Designing a nanobody against endoribonuclease L-PSP

An arginine on a surface loop, with a phenylalanine and two aspartates just before it, marks this site on endoribonuclease L-PSP from Nitrobacteraceae. The binder is a nanobody, numbered sequentially along its chain rather than by an antibody scheme. All structures and binding outcomes here come from computation, not measurement.

Target sequence (possibly one domain of the protein): MSSQSAAAAGFSNAVEVRGPQRTLYIAGQVASFDDGRIPGNIEAQCHLIWDKIEKLLQDATMTLSDVVKTTVFLTSADDVDAFRRVRAQRLGDVKPASTLVVVSALVRPEFRVEIEAIASKAE

Starting nanobody: QVQLQESGGGLVQPGGSLRLSCAASGSLSRFIEMGWYRQAPGKQRELVAAIFRLGVTDYADSVKGRFTISRDNAKNTVYLQMNSLKPEDTAVYYCTAVRRSDFEEYWGQGTQVTVSS

Modelled complex:
């Protein structure tokens, strides 16, 4: 996929980071609330995960613009378009390097998406 | 700091309709999600409907097609339109919200809905 095609799809083929950095490794986030409830709708799950990632970034004095890499696990290819719509809404012009795969299962069958991320911010 | 006030409950015949309202103390943009839970006597609380900050909705299977959640951001209010009501919809209905900043849950005091002939 060309760099122009990747950018249109909402990610970058590569992201280079230079110089001294603070790096935040964000564990895979899943769509559960603290009480264990999991939204049934795939777009609701995606939005919840992005809200969790944003909170983790905020706690580290970072924003979504600092995200350089994501890895996305879906349990169905039918959910790819929904994931991409929500990502476009949440990331706007931010285009991390990204891996998207469809897997046979996540740790709970109700989870339809999991996203891990790496953020980096110049010192 | 977050206060949620339900209204609109009452007694209705099977097949009837009610509209519940939940007024929040301040902007709805503070919340990841607002919604409605219900609890019938002797039963556990169950989610009825939820609306997320950017408009996505989620419904329990038992109410799909009959209930609609919506909101009015200018009035800081979330609504539950309940149509084609059944006796099994009888419960106390609670408005809920999850705050964006810390994921804390907030609950209203509840409003009774009774569906009986």
């Amino acid at each position: 996929m060309s760099s122009q095609s990747a950018a249109a799809a909402g990610f970058s083929n590569a992201v280079e980071v230079r110089g001294p950095q603070r790096t935040l490794y964000i564990a895979g986030q899943v769509a559960s609330f603290d009480d264990g409830r999991i939204p049934g709708n795939i777009e609701a799950q995606c939005h919840l995960i992005w809200d969790k990632i944003e909170k983790l970034l905020q706690d580290a004095t970072m924003t979504l613009s600092d995200v350089v890499k994501t890895t996305v696990f879906l349990t169905s290819a039918d959910d790819v378009d929904a994931f991409r719509r929500v990502r476009a809404q949440r990331l706007g012009d931010v285009k991390p390097a990204s891996t998207l795969v469809v897997v046979s299962a996540l740790v709970r069958p109700e989870f339809r998406v999991e996203i891990e991320a790496i953020a980096s911010k110049a010192e | 700091q977050v206060q949620l006030q339900e209204s609109g409950g009452g007694l209705v015949q099977p097949g009837g309709s009610l509209r519940l309202s939940c007024a929040a103390s301040g902007s709805l943009s503070r919340f990841i999600e607002m919604g409605w839970y219900r609890q019938a006597p002797g039963k556990q609380r169950e989610l009825v409907a939820a609306i997320f900050r950017l408009g996505v909705t989620d419904y329990a299977d038992s109410v799909k097609g009959r209930f609609t959640i919506s909101r009015d951001n200018a009035k800081n209010t979330v609504y539950l339109q309940m149509n084609s009501l059944k006796p099994e919809d009888t419960a106390v209905y609670y408005c809920t919200a999850v705050r964006r900043s810390d994921f804390e849950e907030y609950w209203g005091q509840g409003t009774q809905v009774t569906v009986s002939s």

The site joins a loop, carrying the target's Phe33, Asp35, Arg37 and Pro39 through Asn41, to a helix running through Glu43, His47, Asp51 and Lys55. The nanobody meets it with all three CDR loops and some framework residues. Each round tests a substitution against the working design, the best so far.

Round 1. V56T, in CDR2, is evaluated for its effect on binding, and the predicted call is favorable. Val56 packs against the target's Glu43, Ala44 and His47. Threonine has nearly the same branched shape, keeps the first two contacts and forms a hydrogen bond to His47. Nearby, the binder's Phe52 trades the target's Pro39 for Leu48. A hydroxyl plausibly suits this partly polar surface better than a methyl, and V56T enters the working design.

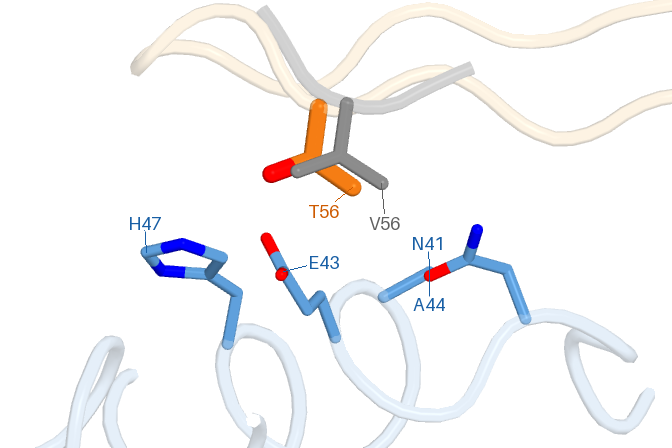
V56T with the target's Asn41, Glu43, Ala44 and His47, showing the old side chain in gray, the new one in orange and target residues in blue. In every panel, a dashed line is a polar contact in that particular model; a bond that most other predictions lack is treated as absent in the text.

Round 2. For the S101Q variant, in CDR3, the predicted strength of binding persists. Serine only grazes the target's Lys55, and the longer glutamine does no more. Extra reach apparently finds no partner here, so Ser101 stays.

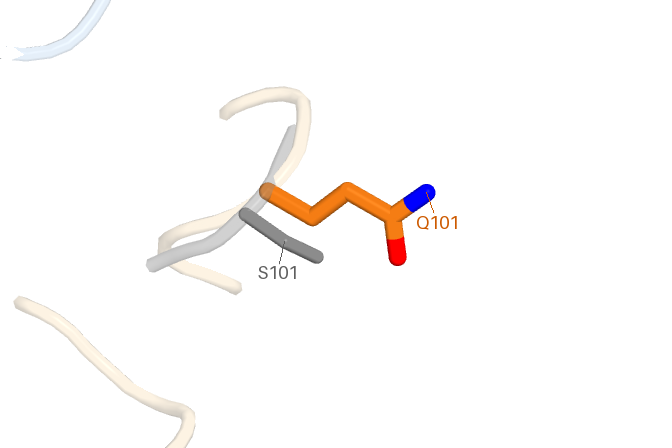
S101Q, with no target residue close enough to draw.

Round 3. The F103A variant, in CDR3, is one to drop, as it is predicted to bind far worse. Phe103 lies against the target's Asp51, Lys52 and Lys55. These residues are charged, but lysine's long hydrocarbon stem offers good packing for a ring. With alanine, no reliable binding arrangement emerges, which suggests that the ring is an anchor.

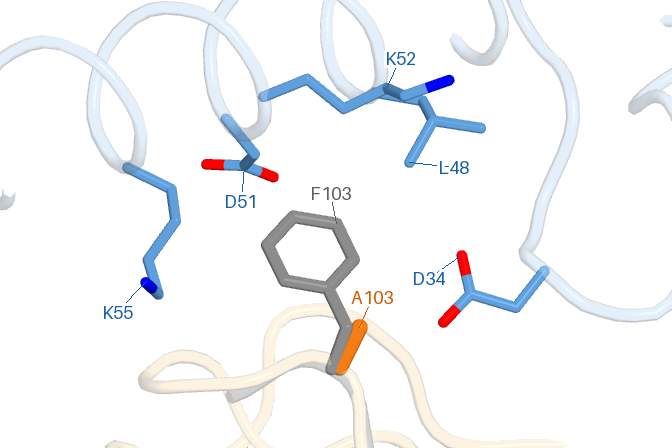
F103A laid onto the earlier design's pose, with the target's Asp34, Leu48, Asp51, Lys52 and Lys55.

Round 4. F52I, in CDR2, comes out far worse than the working design in predicted binding. The binder's Phe52 sits against the target's Phe33, Ala44 and Leu48, a hydrophobic patch where loop meets helix. Isoleucine is also hydrophobic, but it is smaller and branches near the backbone, and this variant cannot be placed on the target with confidence. The patch seems to need the size or flatness of a ring, so phenylalanine stays.

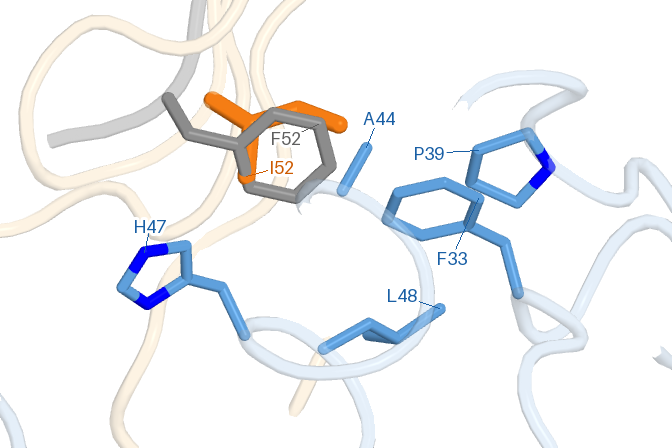
F52I with the target's Phe33, Pro39, Ala44, His47 and Leu48.

Round 5. The binder with D58L, in CDR2, is predicted to underperform the working design by a wide margin. Asp58 packs against the target's Pro39 and Asn41 and hydrogen-bonds to the backbone of Gly40 and Asn41. Leucine has a similar outline but no side-chain atoms that can make those bonds, and the modelled complex becomes uncertain. Losing this polar grip on the loop is the likely cause, and Asp58 is retained.

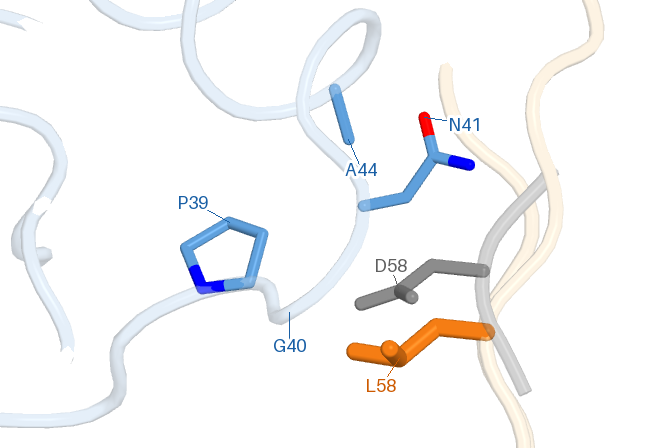
D58L with the target's Pro39, Gly40, Asn41 and Ala44.

Round 6. With F52S introduced, the binder's predicted affinity falls steeply. Serine replaces the ring that covers the target's Phe33, Ala44 and Leu48 with a small polar group, and again no dependable complex results. Since both a hydrophobic and a polar replacement fare badly, the common factor appears to be loss of the large aromatic surface. Phe52 stays.

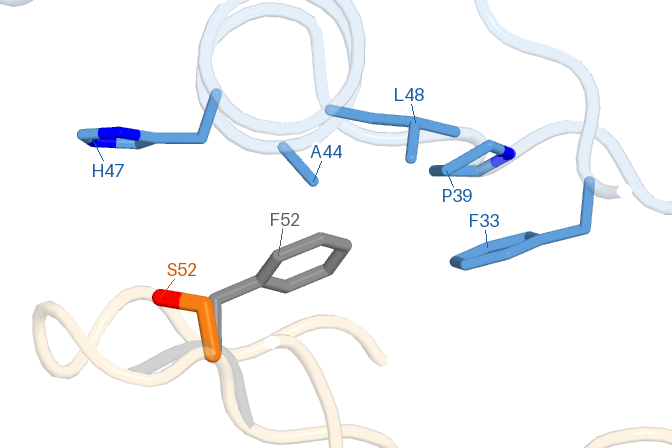
F52S laid onto the earlier design's pose, with the target's Phe33, Pro39, Ala44, His47 and Leu48.

Round 7. E104R, in CDR3, is evaluated next, and the computed call is favorable. Neither glutamate nor arginine keeps a steady contact with the target, so contacts do not explain the gain. The charge reversal might act at a distance on acidic target residues, or change how CDR3 sits, but both ideas are conjecture. E104R joins V56T in the working design.

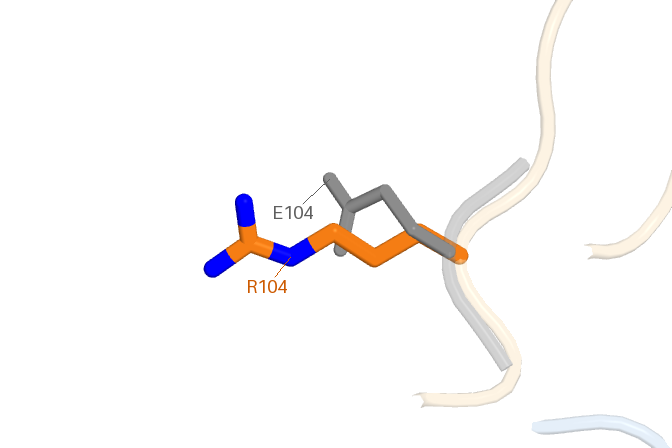
E104R, with no target residue near enough to be shown.

Round 8. For the R99G variant, in CDR3, the expected strength of binding is about the same. Neither residue engages the target consistently, although the binder's Asp58 loses its packing on the target's Pro39. Removing a whole charged side chain at little cost suggests that it contributes little to the interface. With nothing gained, Arg99 remains.

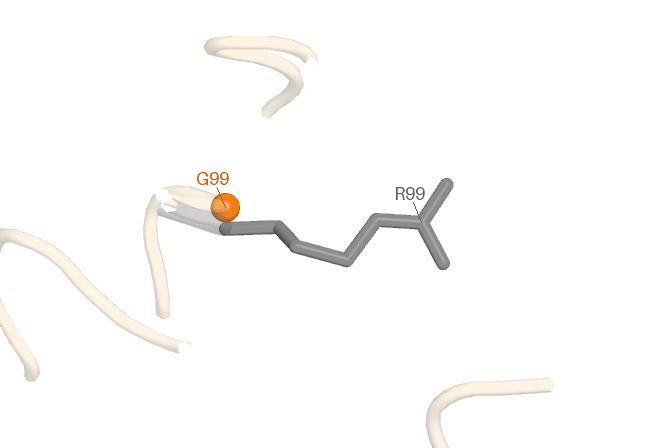
R99G, with no target residue within drawing range.

Round 9. The T56V variant is a drop, predicted to bind the target worse. Going into this round, Thr56 packs on the target's Glu43 and Ala44, with the His47 hydrogen bond no longer evident. Valine adds packing on His47, and the backbone of the binder's Thr57 gains a hydrogen bond to the target's Asn41. More contacts therefore need not mean a better design. The result agrees with round 1, though that one hydrogen bond is an uncertain explanation. Threonine stays.

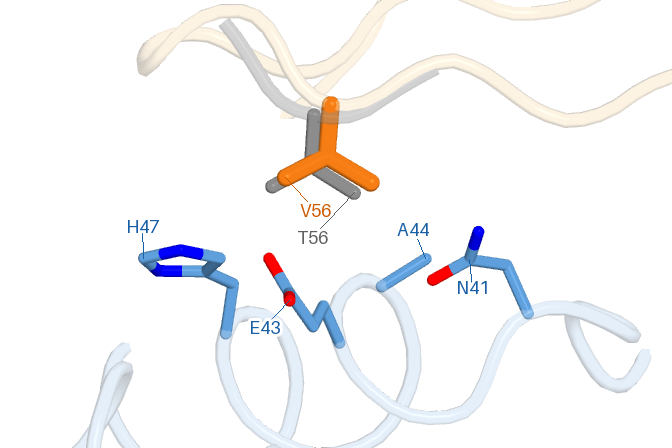
T56V with the target's Asn41, Glu43, Ala44 and His47.

Round 10. Set against the working design, T56A is predicted to bind far worse. Alanine still touches the target's Glu43 and Ala44. Elsewhere, the binder's Arg100 gains a salt bridge to the target's Asp51, while its Leu54 loses contact with the target's Gln89. These shifts do not readily explain so large a loss. Taken together, the variants at position 56 suggest that branched bulk matters and that a hydroxyl improves on it. Thr56 is kept.

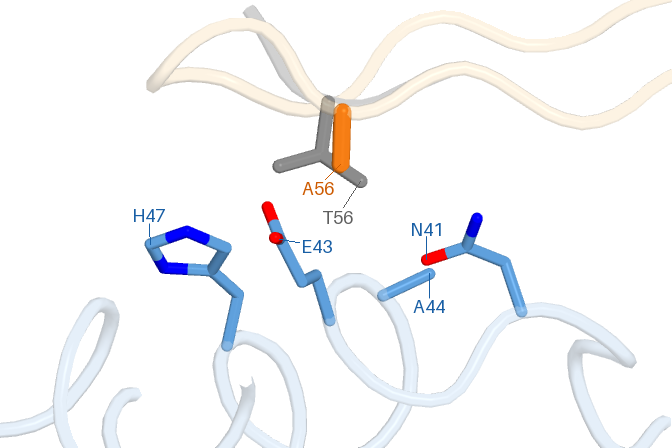
T56A with the target's Asn41, Glu43, Ala44 and His47.

Round 11. The binder with E105R, in CDR3, is predicted to outbind the working design by a wide margin. Glu105 sits near the target's Asp35, where like charges repel. Arginine turns that pairing into a salt bridge, although it now lies near the target's positive Arg37. That target arginine also gains a salt bridge with the binder's Asp58 and loses a hydrogen bond with framework Tyr37, while the binder's Leu54 leaves the target's Arg90. Replacing repulsion with attraction probably outweighs the costs, and E105R is carried forward.

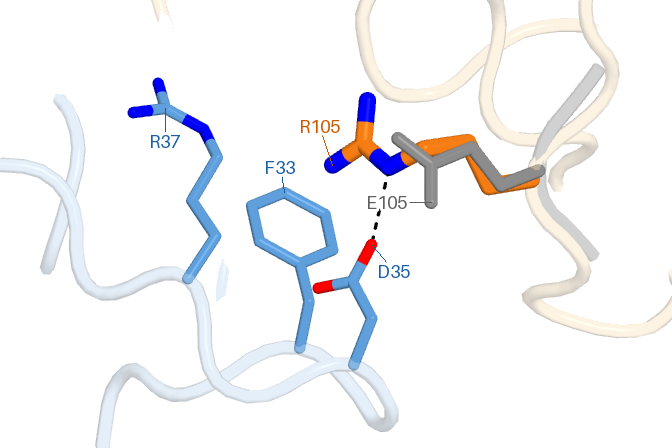
E105R with the target's Phe33, Asp35 and Arg37.

Round 12. With S101Q introduced again, now alongside Arg104 and Arg105, the predicted affinity holds steady. Glutamine, like serine, only brushes the target's Lys55. The changes further along CDR3 seem not to have given this position a role, and Ser101 remains.

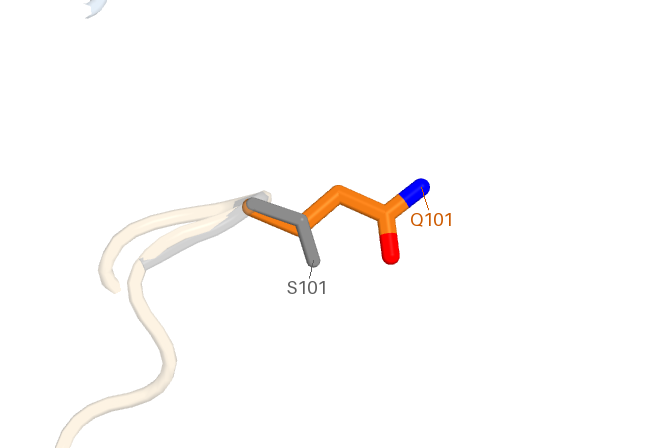
S101Q, with no target residue close enough to appear.

Round 13. A50N, in CDR2, is evaluated for binding, and the predicted call is strongly unfavorable. Both residues make only slight contact with the target's Arg37, but the surroundings change. The binder's Leu47 no longer packs on that arginine, and its Asp58 loses both the salt bridge to it and packing on the target's Pro39. Framework Tyr37 regains its hydrogen bond to the arginine. The larger asparagine may push Arg37 out of a favorable position, so Ala50 is kept.

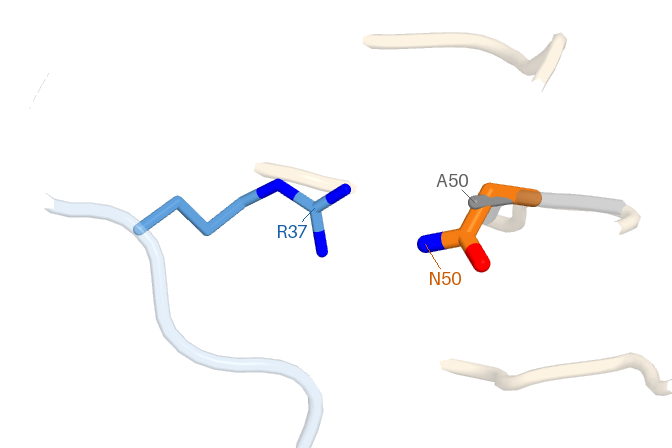
A50N with the target's Arg37.

Round 14. For the V98E variant, in CDR3, the computed strength of binding shrinks. Glutamate still packs on the target's Phe33, as valine does, but brings a charge to a hydrophobic contact. The binder's Arg105 loses its salt bridge to the target's Asp35, and its Phe52 loses the target's Pro39, while framework Tyr37 again bonds to the target's Arg37. An acid is probably ill suited beside both an aromatic ring and an acidic stretch of loop. Val98 stays.

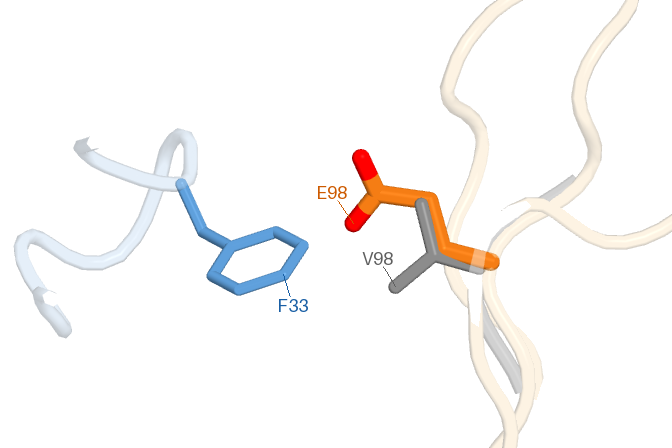
V98E with the target's Phe33.

Round 15. The D102N variant, in CDR3, brings no predicted gain and no loss. Aspartate has no lasting contact with the target, and asparagine just reaches the target's Lys55. The negative charge seems to matter little at this edge of the interface, and the substitution is not adopted.

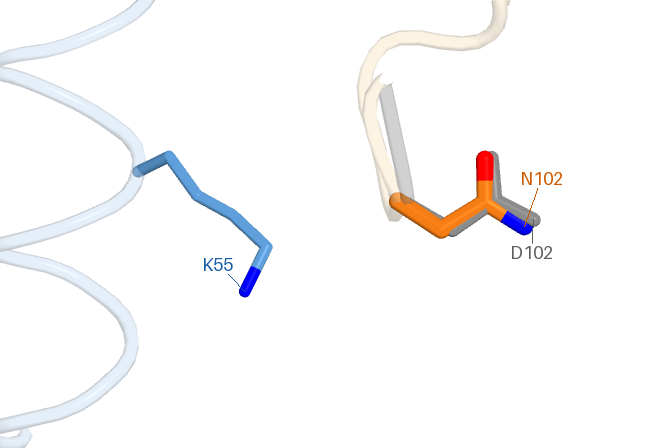
D102N with the target's Lys55.

Round 16. Compared with the working design, S101R is equivalent in predicted binding. Arginine makes the same marginal contact with the target's Lys55 as serine and glutamine. Neither length nor charge appears to count here, so adding positive charge to CDR3 is no general recipe. Ser101 stays.

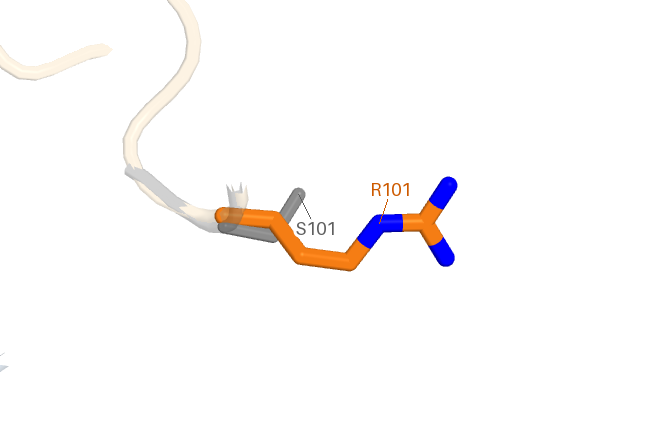
S101R, with no target residue near enough to draw.

Round 17. The binder with T57N, in CDR2, is predicted to underperform the working design. Either residue only skims the target's Asn41, but the neighbors rearrange. The binder's Asp58 loses its hydrogen bond to the Asn41 backbone, while Thr56 gains one to Asn41 and Leu54 regains packing on the target's Arg90. Threonine may help hold CDR2 in the shape that positions Asp58, and it is retained.

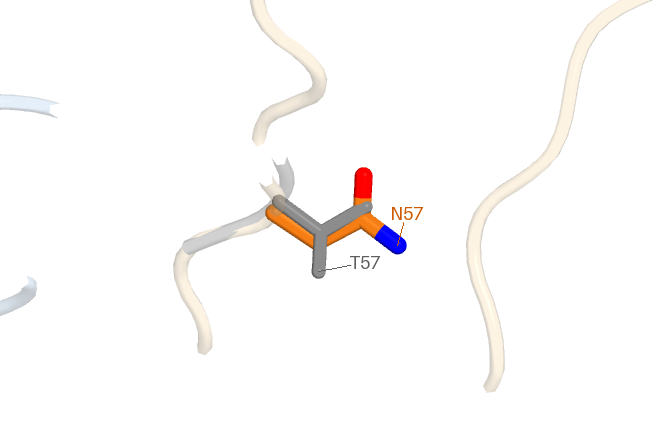
T57N, with no target residue lying close enough to show.

The best design overall is the one from round 11, carrying V56T, E104R and E105R. It is predicted to bind far better than the starting nanobody, and its interface is modelled with confidence.

Final nanobody: QVQLQESGGGLVQPGGSLRLSCAASGSLSRFIEMGWYRQAPGKQRELVAAIFRLGTTDYADSVKGRFTISRDNAKNTVYLQMNSLKPEDTAVYYCTAVRRSDFRRYWGQGTQVTVSS

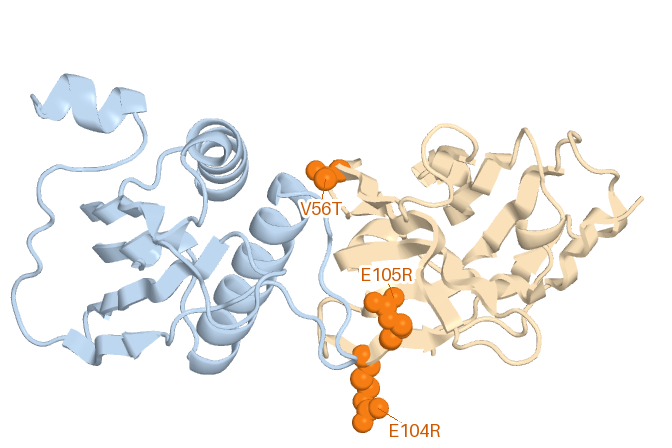
The whole final complex, with the target in pale blue, the binder in pale orange and the side chains that differ from the start as orange spheres.

For this target, the predictions favor two aromatic anchors on the binder: Phe52 against the hydrophobic patch around the target's Phe33 and Ala44, and Phe103 against the helix at Asp51, Lys52 and Lys55. They also favor the binder's Asp58 for gripping the loop backbone and pairing with the target's Arg37, and a positive residue at binder position 105 opposite the target's Asp35. Around these, the binder does best with threonine at 56 and 57, a small residue at 50, a nonpolar one at 98 and, for reasons the contacts leave open, arginine at 104.

The predictions argue against shrinking either ring, making position 58 hydrophobic, crowding the target's Arg37, or placing acids near its Phe33 and Asp35. Binder positions 99, 101 and 102 tolerate the substitutions tried but gain nothing from them.